Nanobody design against a DUF2218 domain-containing protein

The nanobody covers a mostly helical face of its target, a DUF2218 domain-containing protein from Actinomycetes. Arginines and histidines line much of this surface, with hydrophobic side chains between them and acidic residues along one edge.

Target sequence: MSDERSSTASVSTTSPERYAKQLAAHLGRRAQVRQIDGDTEITFDEGACLLQPGDNVLHLRASSRDEDGLAIVKDVVGRHLERFGQRHELRVDWHDE

Starting nanobody (VHH): QVKLEESGGGSVQTGGSLRLTCAASGRTDDIYYMGWFRQAPGKEREFVSGIYLVVSRPGYADSVKGRFTISRDNAKNTVDLQMNSLKPEDTAIYYCAAIDLDSLGTRPESFDYWGQGTQVTVSS

Numbering is sequential along each chain, without an antibody numbering scheme. All structures and all changes in binding are computed predictions that no measurement has confirmed.

At the start, binder CDR1 pairs D30 with target R83 and sets Y32 against target V76 and H80. CDR2 covers target I72 and reaches the acidic edge at E46 and D66, while CDR3 runs along target H26, R30, R79, H80 and R83. Each candidate is a set of binder edits made on, and compared with, the parent, meaning the best design so far.

Y32F leaves predicted binding essentially unchanged. Losing the hydroxyl removes this CDR1 residue's hydrogen bond to target R30, but the ring still lies against target V76 and H80. The ring therefore seems to be the useful part. The parent keeps its tyrosine.

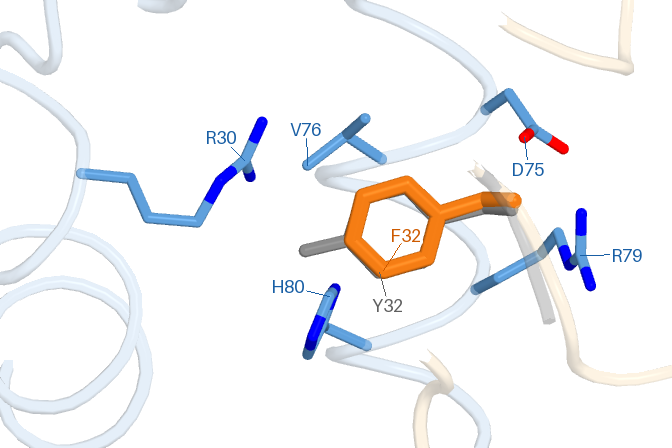
Y32F beside target R30, V76 and H80, with the old side chain in gray, the new one in orange and target residues in blue. Only one of the repeated predictions is pictured each time, with dashes for its possible hydrogen bonds; the discussion ignores those that don't recur across predictions.

With Y52P, predicted affinity falls sharply, and the complex can no longer be modelled with confidence. The CDR2 tyrosine hydrogen-bonds to target E46 and covers target I72 and V76. Proline cannot span that distance and also constrains the backbone, and either could account for the loss. The edit is dropped.

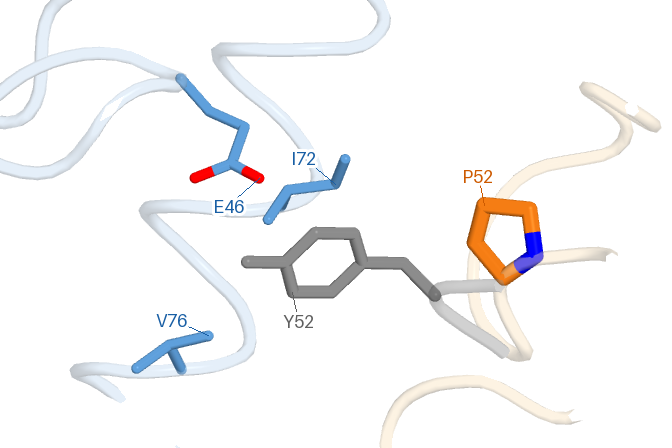
Y52P with target E46, I72 and V76.

Y32R+Y52M+G105S comes out far behind in the prediction and is discarded. No reliable binding geometry emerges. Both tyrosines over target V76 are gone, and CDR3 position 105, which only grazes target R29 in the parent, gains a side chain. Losing the rings is a plausible cause, but the edits cannot be separated.

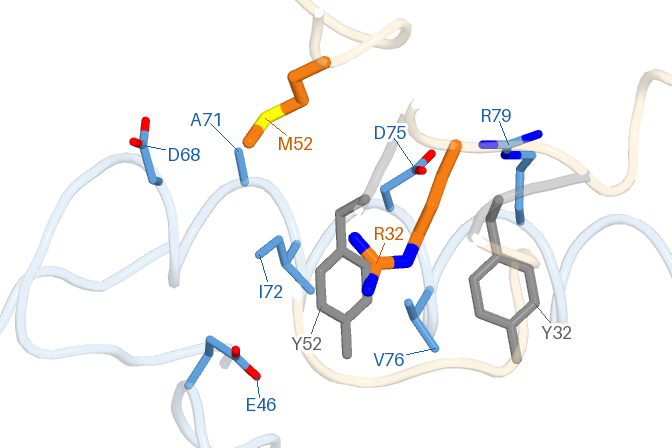
Y32R and Y52M near target E46, I72, V76 and R79.

F111Y improves predicted binding and becomes the parent. This CDR3 residue has no persistent contact with the target in either form, so the contacts do not explain the gain. An effect of the added hydroxyl on the loop's conformation is one possibility.

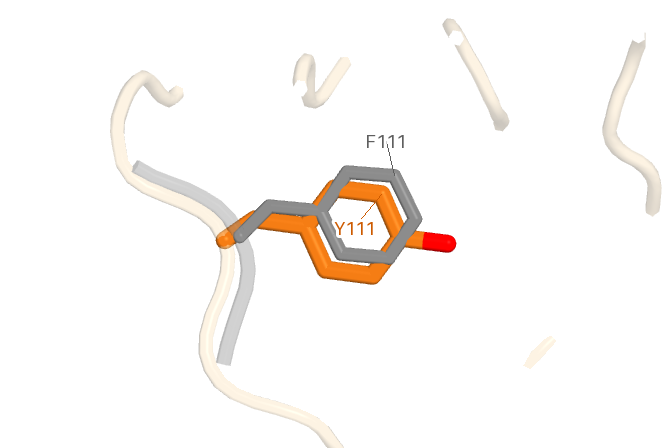
F111Y, with no target residue near enough to be drawn.

L104W is computed to be unfavorable. The CDR3 leucine makes no lasting contact, whereas tryptophan reaches into a largely hydrophobic patch formed by target L27, R30, F44, V76 and H80. Meanwhile binder Y32 loses its hold on target R30 and H80, and binder I99 leaves target R30. The large ring may displace as much as it adds, and the parent stands.

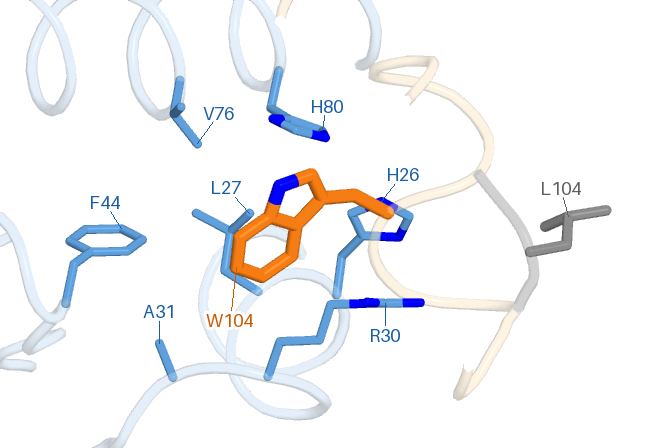
L104W among target L27, R30, F44, V76 and H80, with the old binder laid onto the new pose.

L53W+P58A+L104W comes out ahead in the prediction, and all three edits are carried forward. Binder W104 occupies the same patch and now also touches target A31. Binder Y32 again lets go of target R30 and H80, and binder Y52 lies less closely against target E46. This time, however, the backbone of binder I31 hydrogen-bonds to target R79, and binder D102 hydrogen-bonds to target H26. Since L104W alone has the opposite predicted effect, one or both CDR2 edits must matter in this combination. Neither keeps contact with the target, so they may act by adjusting how the loops sit.

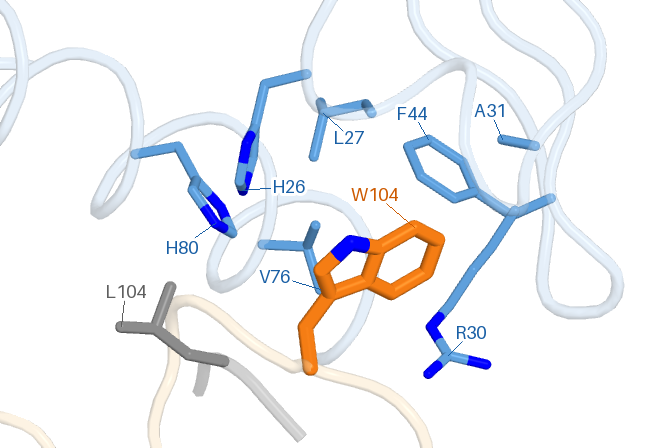
L104W with target L27, R30, A31, F44, V76 and H80, the old binder laid onto the new pose.

The modelled interaction gets stronger with S110D, which joins the parent. The CDR3 serine's hydrogen bond to target R30 becomes a salt bridge. A carboxylate suits the positive guanidinium group, and the added charge attraction is the likely source of the gain.

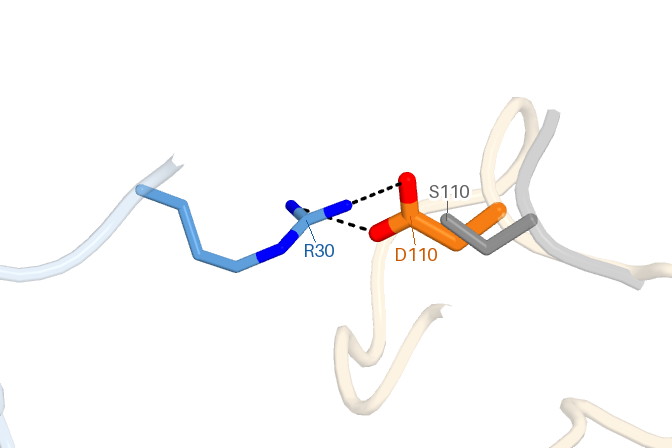
S110D next to target R30.

I31Y+L101Q+D110Q greatly reduces predicted binding and is rejected, with no dependable model of the complex. In the parent, binder I31 bonds to target R79 through its backbone, and binder L101 rests against target R79, H80 and R83. The candidate enlarges the first, makes the second polar and removes the charge facing target R30. Any of these could contribute.

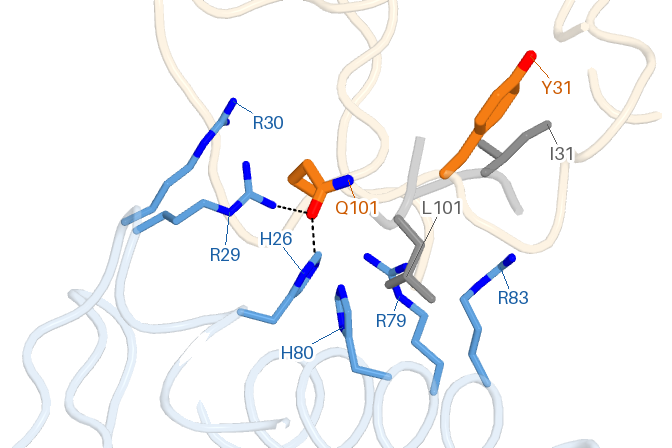
L101Q and I31Y near target R79, H80 and R83.

R107S makes no appreciable difference to predicted affinity. The CDR3 arginine sits near target R30, a like charge, and serine removes that encounter without forming a contact of its own. The repulsion apparently costs little, perhaps because the flexible side chain can turn toward solvent. The parent retains R107.

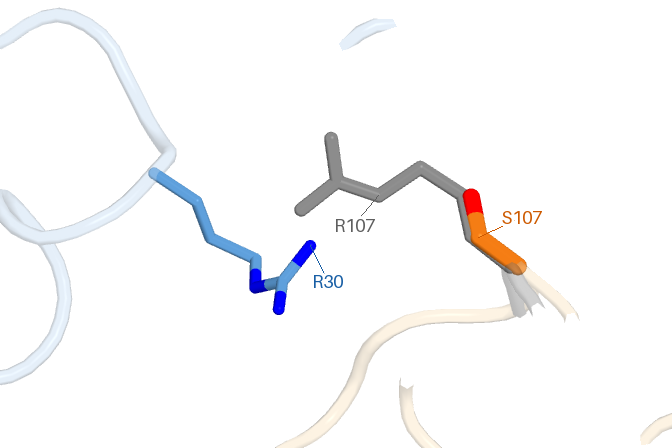
R107S beside target R30.

R57K comes out level with the parent in the prediction and is not kept. The CDR2 salt bridge to target D66 gives way to a lysine lying against target D68. Binder V55 moves from target D68 to A71, binder V54 leaves target I72, and binder Y52 loses its hydrogen bond to target E46. This edge of the interface seems to tolerate rearrangement, at least while position 57 stays positive.

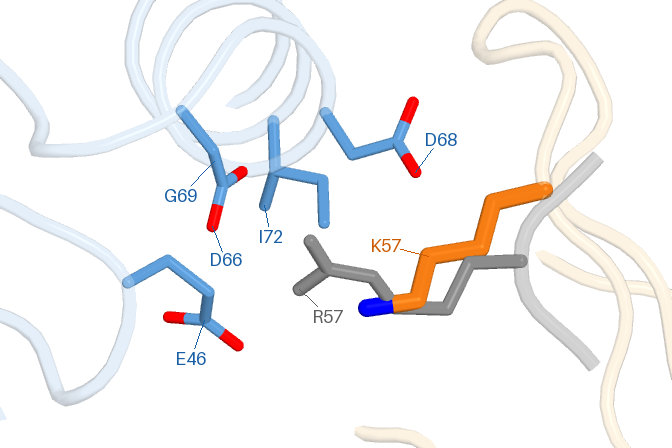
R57K near target E46, D66, D68 and I72.

Y32A is computed to be strongly unfavorable and is discarded. The binder's placement becomes uncertain, even though the parent's tyrosine now has steady contact only with target V76. Together with Y32F, this suggests that the ring's bulk is needed, to cover that valine or to support the neighboring loops.

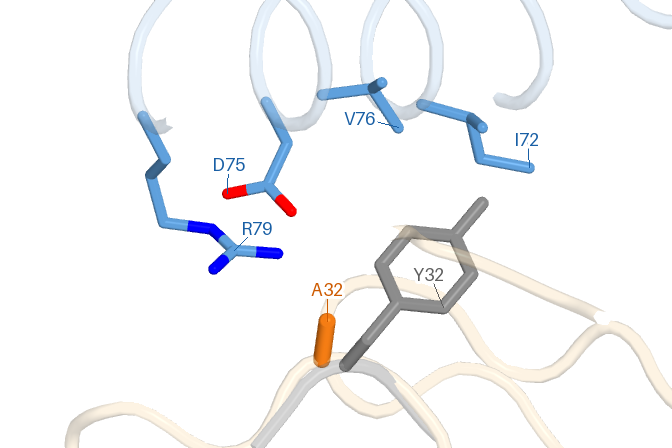
Y32A with target I72, D75, V76 and R79.

Predicted affinity falls with S103Y, so the parent keeps its serine. That CDR3 residue hydrogen-bonds to target R30 through its backbone, while tyrosine instead lays its ring against target R30, F44 and V76. Binder D102 gains a salt bridge to target R30 but loses its bonds to target H26, and binder L101 leaves target R79. The ring enters the patch that binder W104 uses and probably pulls the loop out of register.

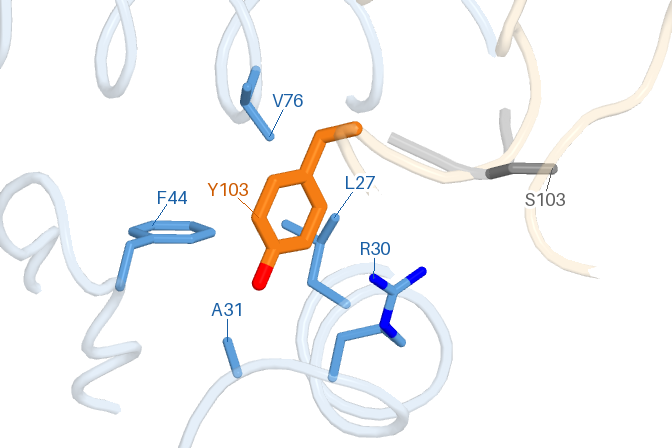
S103Y near target R30, F44 and V76, with the old binder laid onto the new pose.

D29L+L101T+R107S makes the modelled interaction much weaker and is dropped. Binder position 29 in CDR1 loses its backbone hydrogen bond to target R79, and the leucine only brushes target R83. Binder T101 still touches target R79 and R83 but no longer holds H80, and binder D102 loses its backbone bond to target R29. R107S is neutral alone, which points to the other edits: less negative charge near the arginines, a shorter side chain at 101, or both.

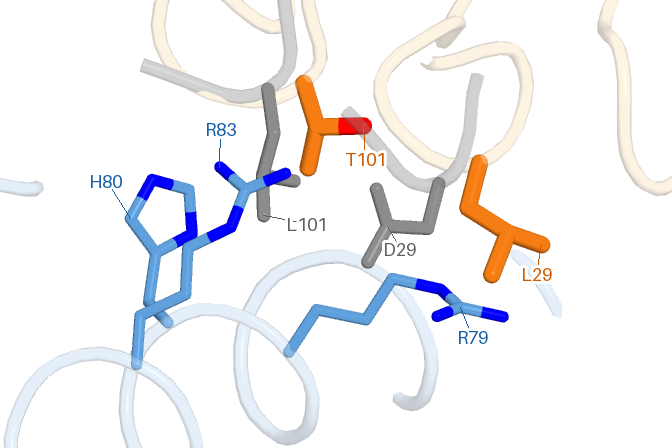
L101T and D29L with target R79, H80 and R83.

D102F falls far behind in the prediction and is not adopted. The CDR3 aspartate hydrogen-bonds to target H26 and forms both a salt bridge and a backbone bond with target R29. Phenylalanine turns instead to target L27, R30, A31, F44 and V76, and the binder settles in a different position. Binder D100 loses its salt bridge to target R83, binder L101 loses its contact with target R79 and its bond to H80, and binder R27 approaches the like charge of target R83. The new hydrophobic contact evidently does not repay the loss of this polar network.

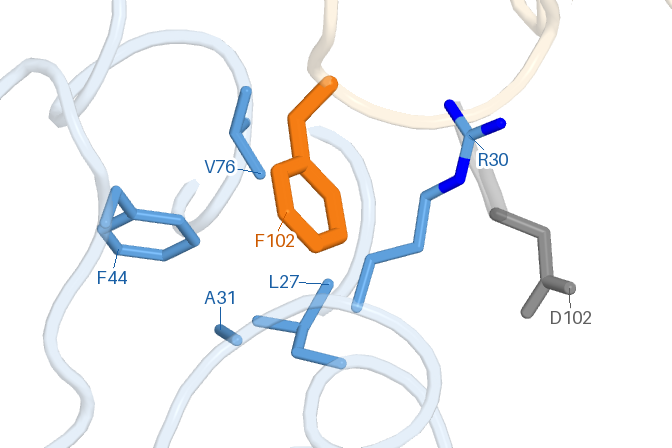
D102F among target L27, R30, A31, F44 and V76, with the old binder laid onto the new pose.

Under S103N, predicted binding is about the same, and the parent stays. The hydrogen bond to target R30 survives, as expected for a bond made by the backbone, and asparagine seems small enough to fit.

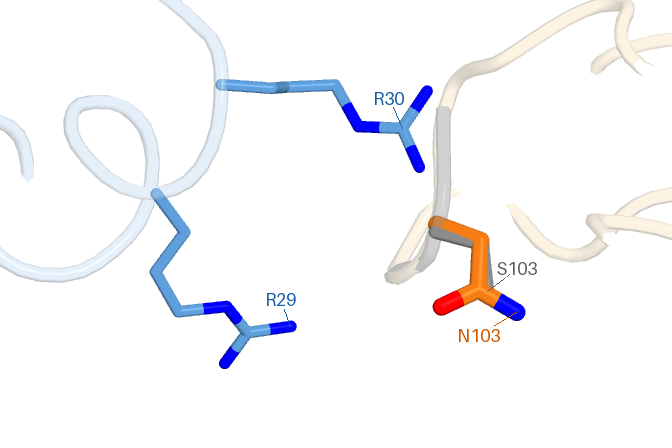
S103N beside target R29 and R30.

Y52L+D100L+D102N causes a steep drop in predicted affinity and is set aside. The model finds no trustworthy arrangement of the chains. The edits remove the ring that reaches target E46 and I72, along with the CDR3 charges paired with target R83 and R29. Asparagine keeps the shape of aspartate without its charge, but its own effect is not isolated here.

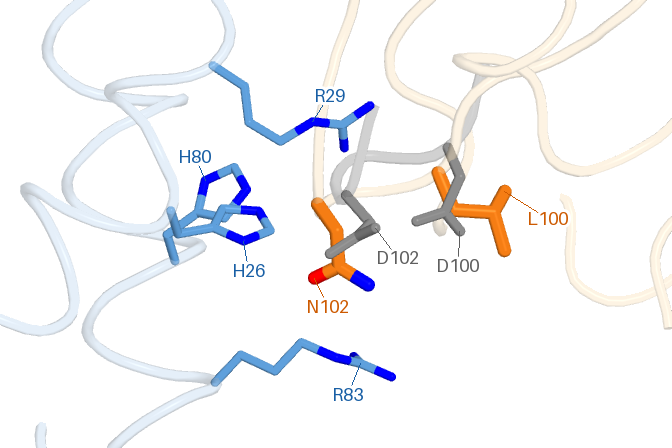
D102N and D100L near target H26, R29, H80 and R83.

For Y32E+Y52I+V54H, predicted binding is severely reduced, and the parent is retained. Where the binder would sit is unclear. In the parent these residues cover target V76, I72 and D75 along one helix. Charged and polar replacements, together with the loss of both rings, probably suit this partly hydrophobic stretch poorly.

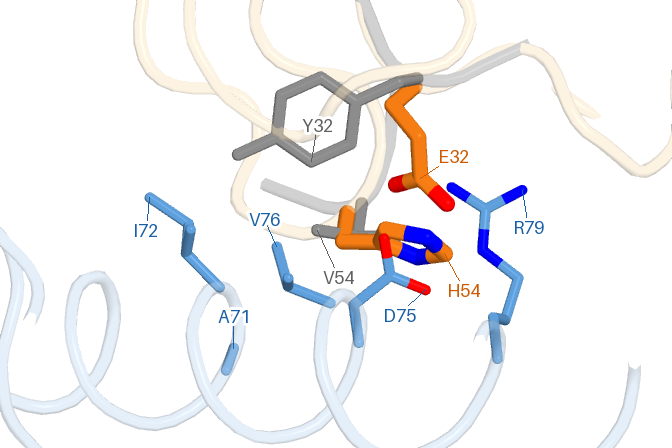
Y32E and V54H near target I72, D75 and V76, with the variant laid onto the earlier design's pose.

D30N+L101F+D102Y is computed to be highly unfavorable and is not carried forward. Binder N30 keeps only a hydrogen bond to target R83 in place of a salt bridge. The binder moves, with F101 crossing to target H26, R29 and R30, and Y102 lying against target R30, F44 and V76. Binder Y32 gains contact with target R79 and H80, but binder D100 loses target R83, and binder W104 loses target L27 and R30. The resemblance to D102F suggests that a ring at 102 contributes, though the other edits may too.

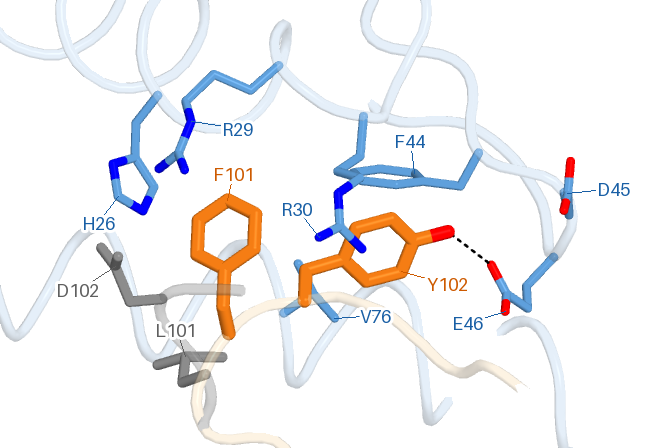
D102Y and L101F near target H26, R29, R30, F44 and V76, with the old binder laid onto the new pose.

S103A is neutral in the prediction and leaves the parent in place. The backbone bond to target R30 persists without the serine hydroxyl. With serine, asparagine and alanine all tolerated, modest size appears to matter more here than polarity.

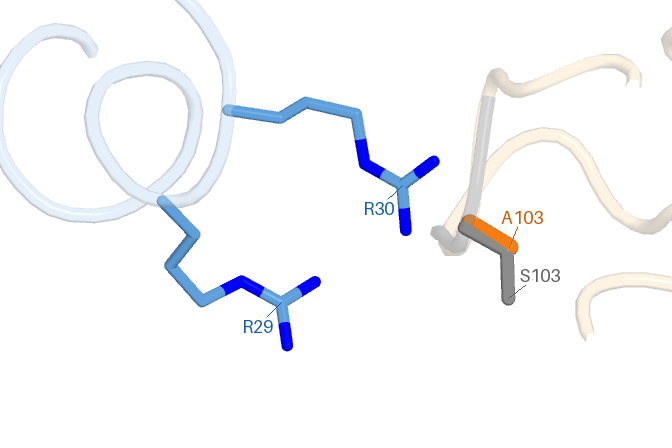
S103A beside target R29 and R30.

The best design overall carries L53W+P58A+L104W+S110D+F111Y. It comes out far ahead of the starting nanobody in the prediction, and its interface is modelled with confidence.

Final sequence: QVKLEESGGGSVQTGGSLRLTCAASGRTDDIYYMGWFRQAPGKEREFVSGIYWVVSRAGYADSVKGRFTISRDNAKNTVDLQMNSLKPEDTAIYYCAAIDLDSWGTRPEDYDYWGQGTQVTVSS

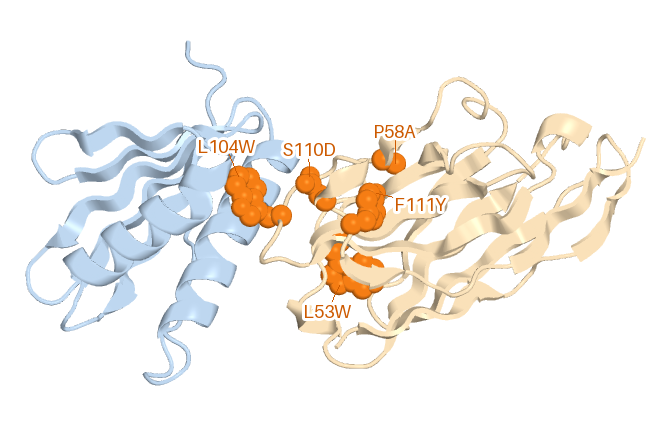
The final complex, with the target in pale blue, the binder in pale orange and side chains that differ from the start as orange spheres.

Against this target, the predictions favor acidic side chains facing the arginines, around a hydrophobic center. Binder D102 engages target H26 and R29, and binder D110 pairs with target R30. Binder D30 and D100 pair with target R83, although neither is tested alone. In the center, the predictions favor an aromatic ring at binder 32 over target V76 and retaining binder Y52 and L101, whose replacements all fare badly, mostly in combination with other edits. Tryptophan at binder 104 fills the patch around target L27 and F44, but is favored only alongside the CDR2 edits at 53 and 58. Those positions, like binder 111, show that residues without direct contacts can matter.

Binder 103 suits a small or modest side chain, 57 accepts arginine or lysine, and 107 accepts arginine or serine. The changes to avoid, according to the predictions, are stripping the rings from binder 32 and 52, removing acids that face the target's arginines, and placing aromatics at binder 102 or 103, where added hydrophobic contact comes at the expense of the loop's polar bonds.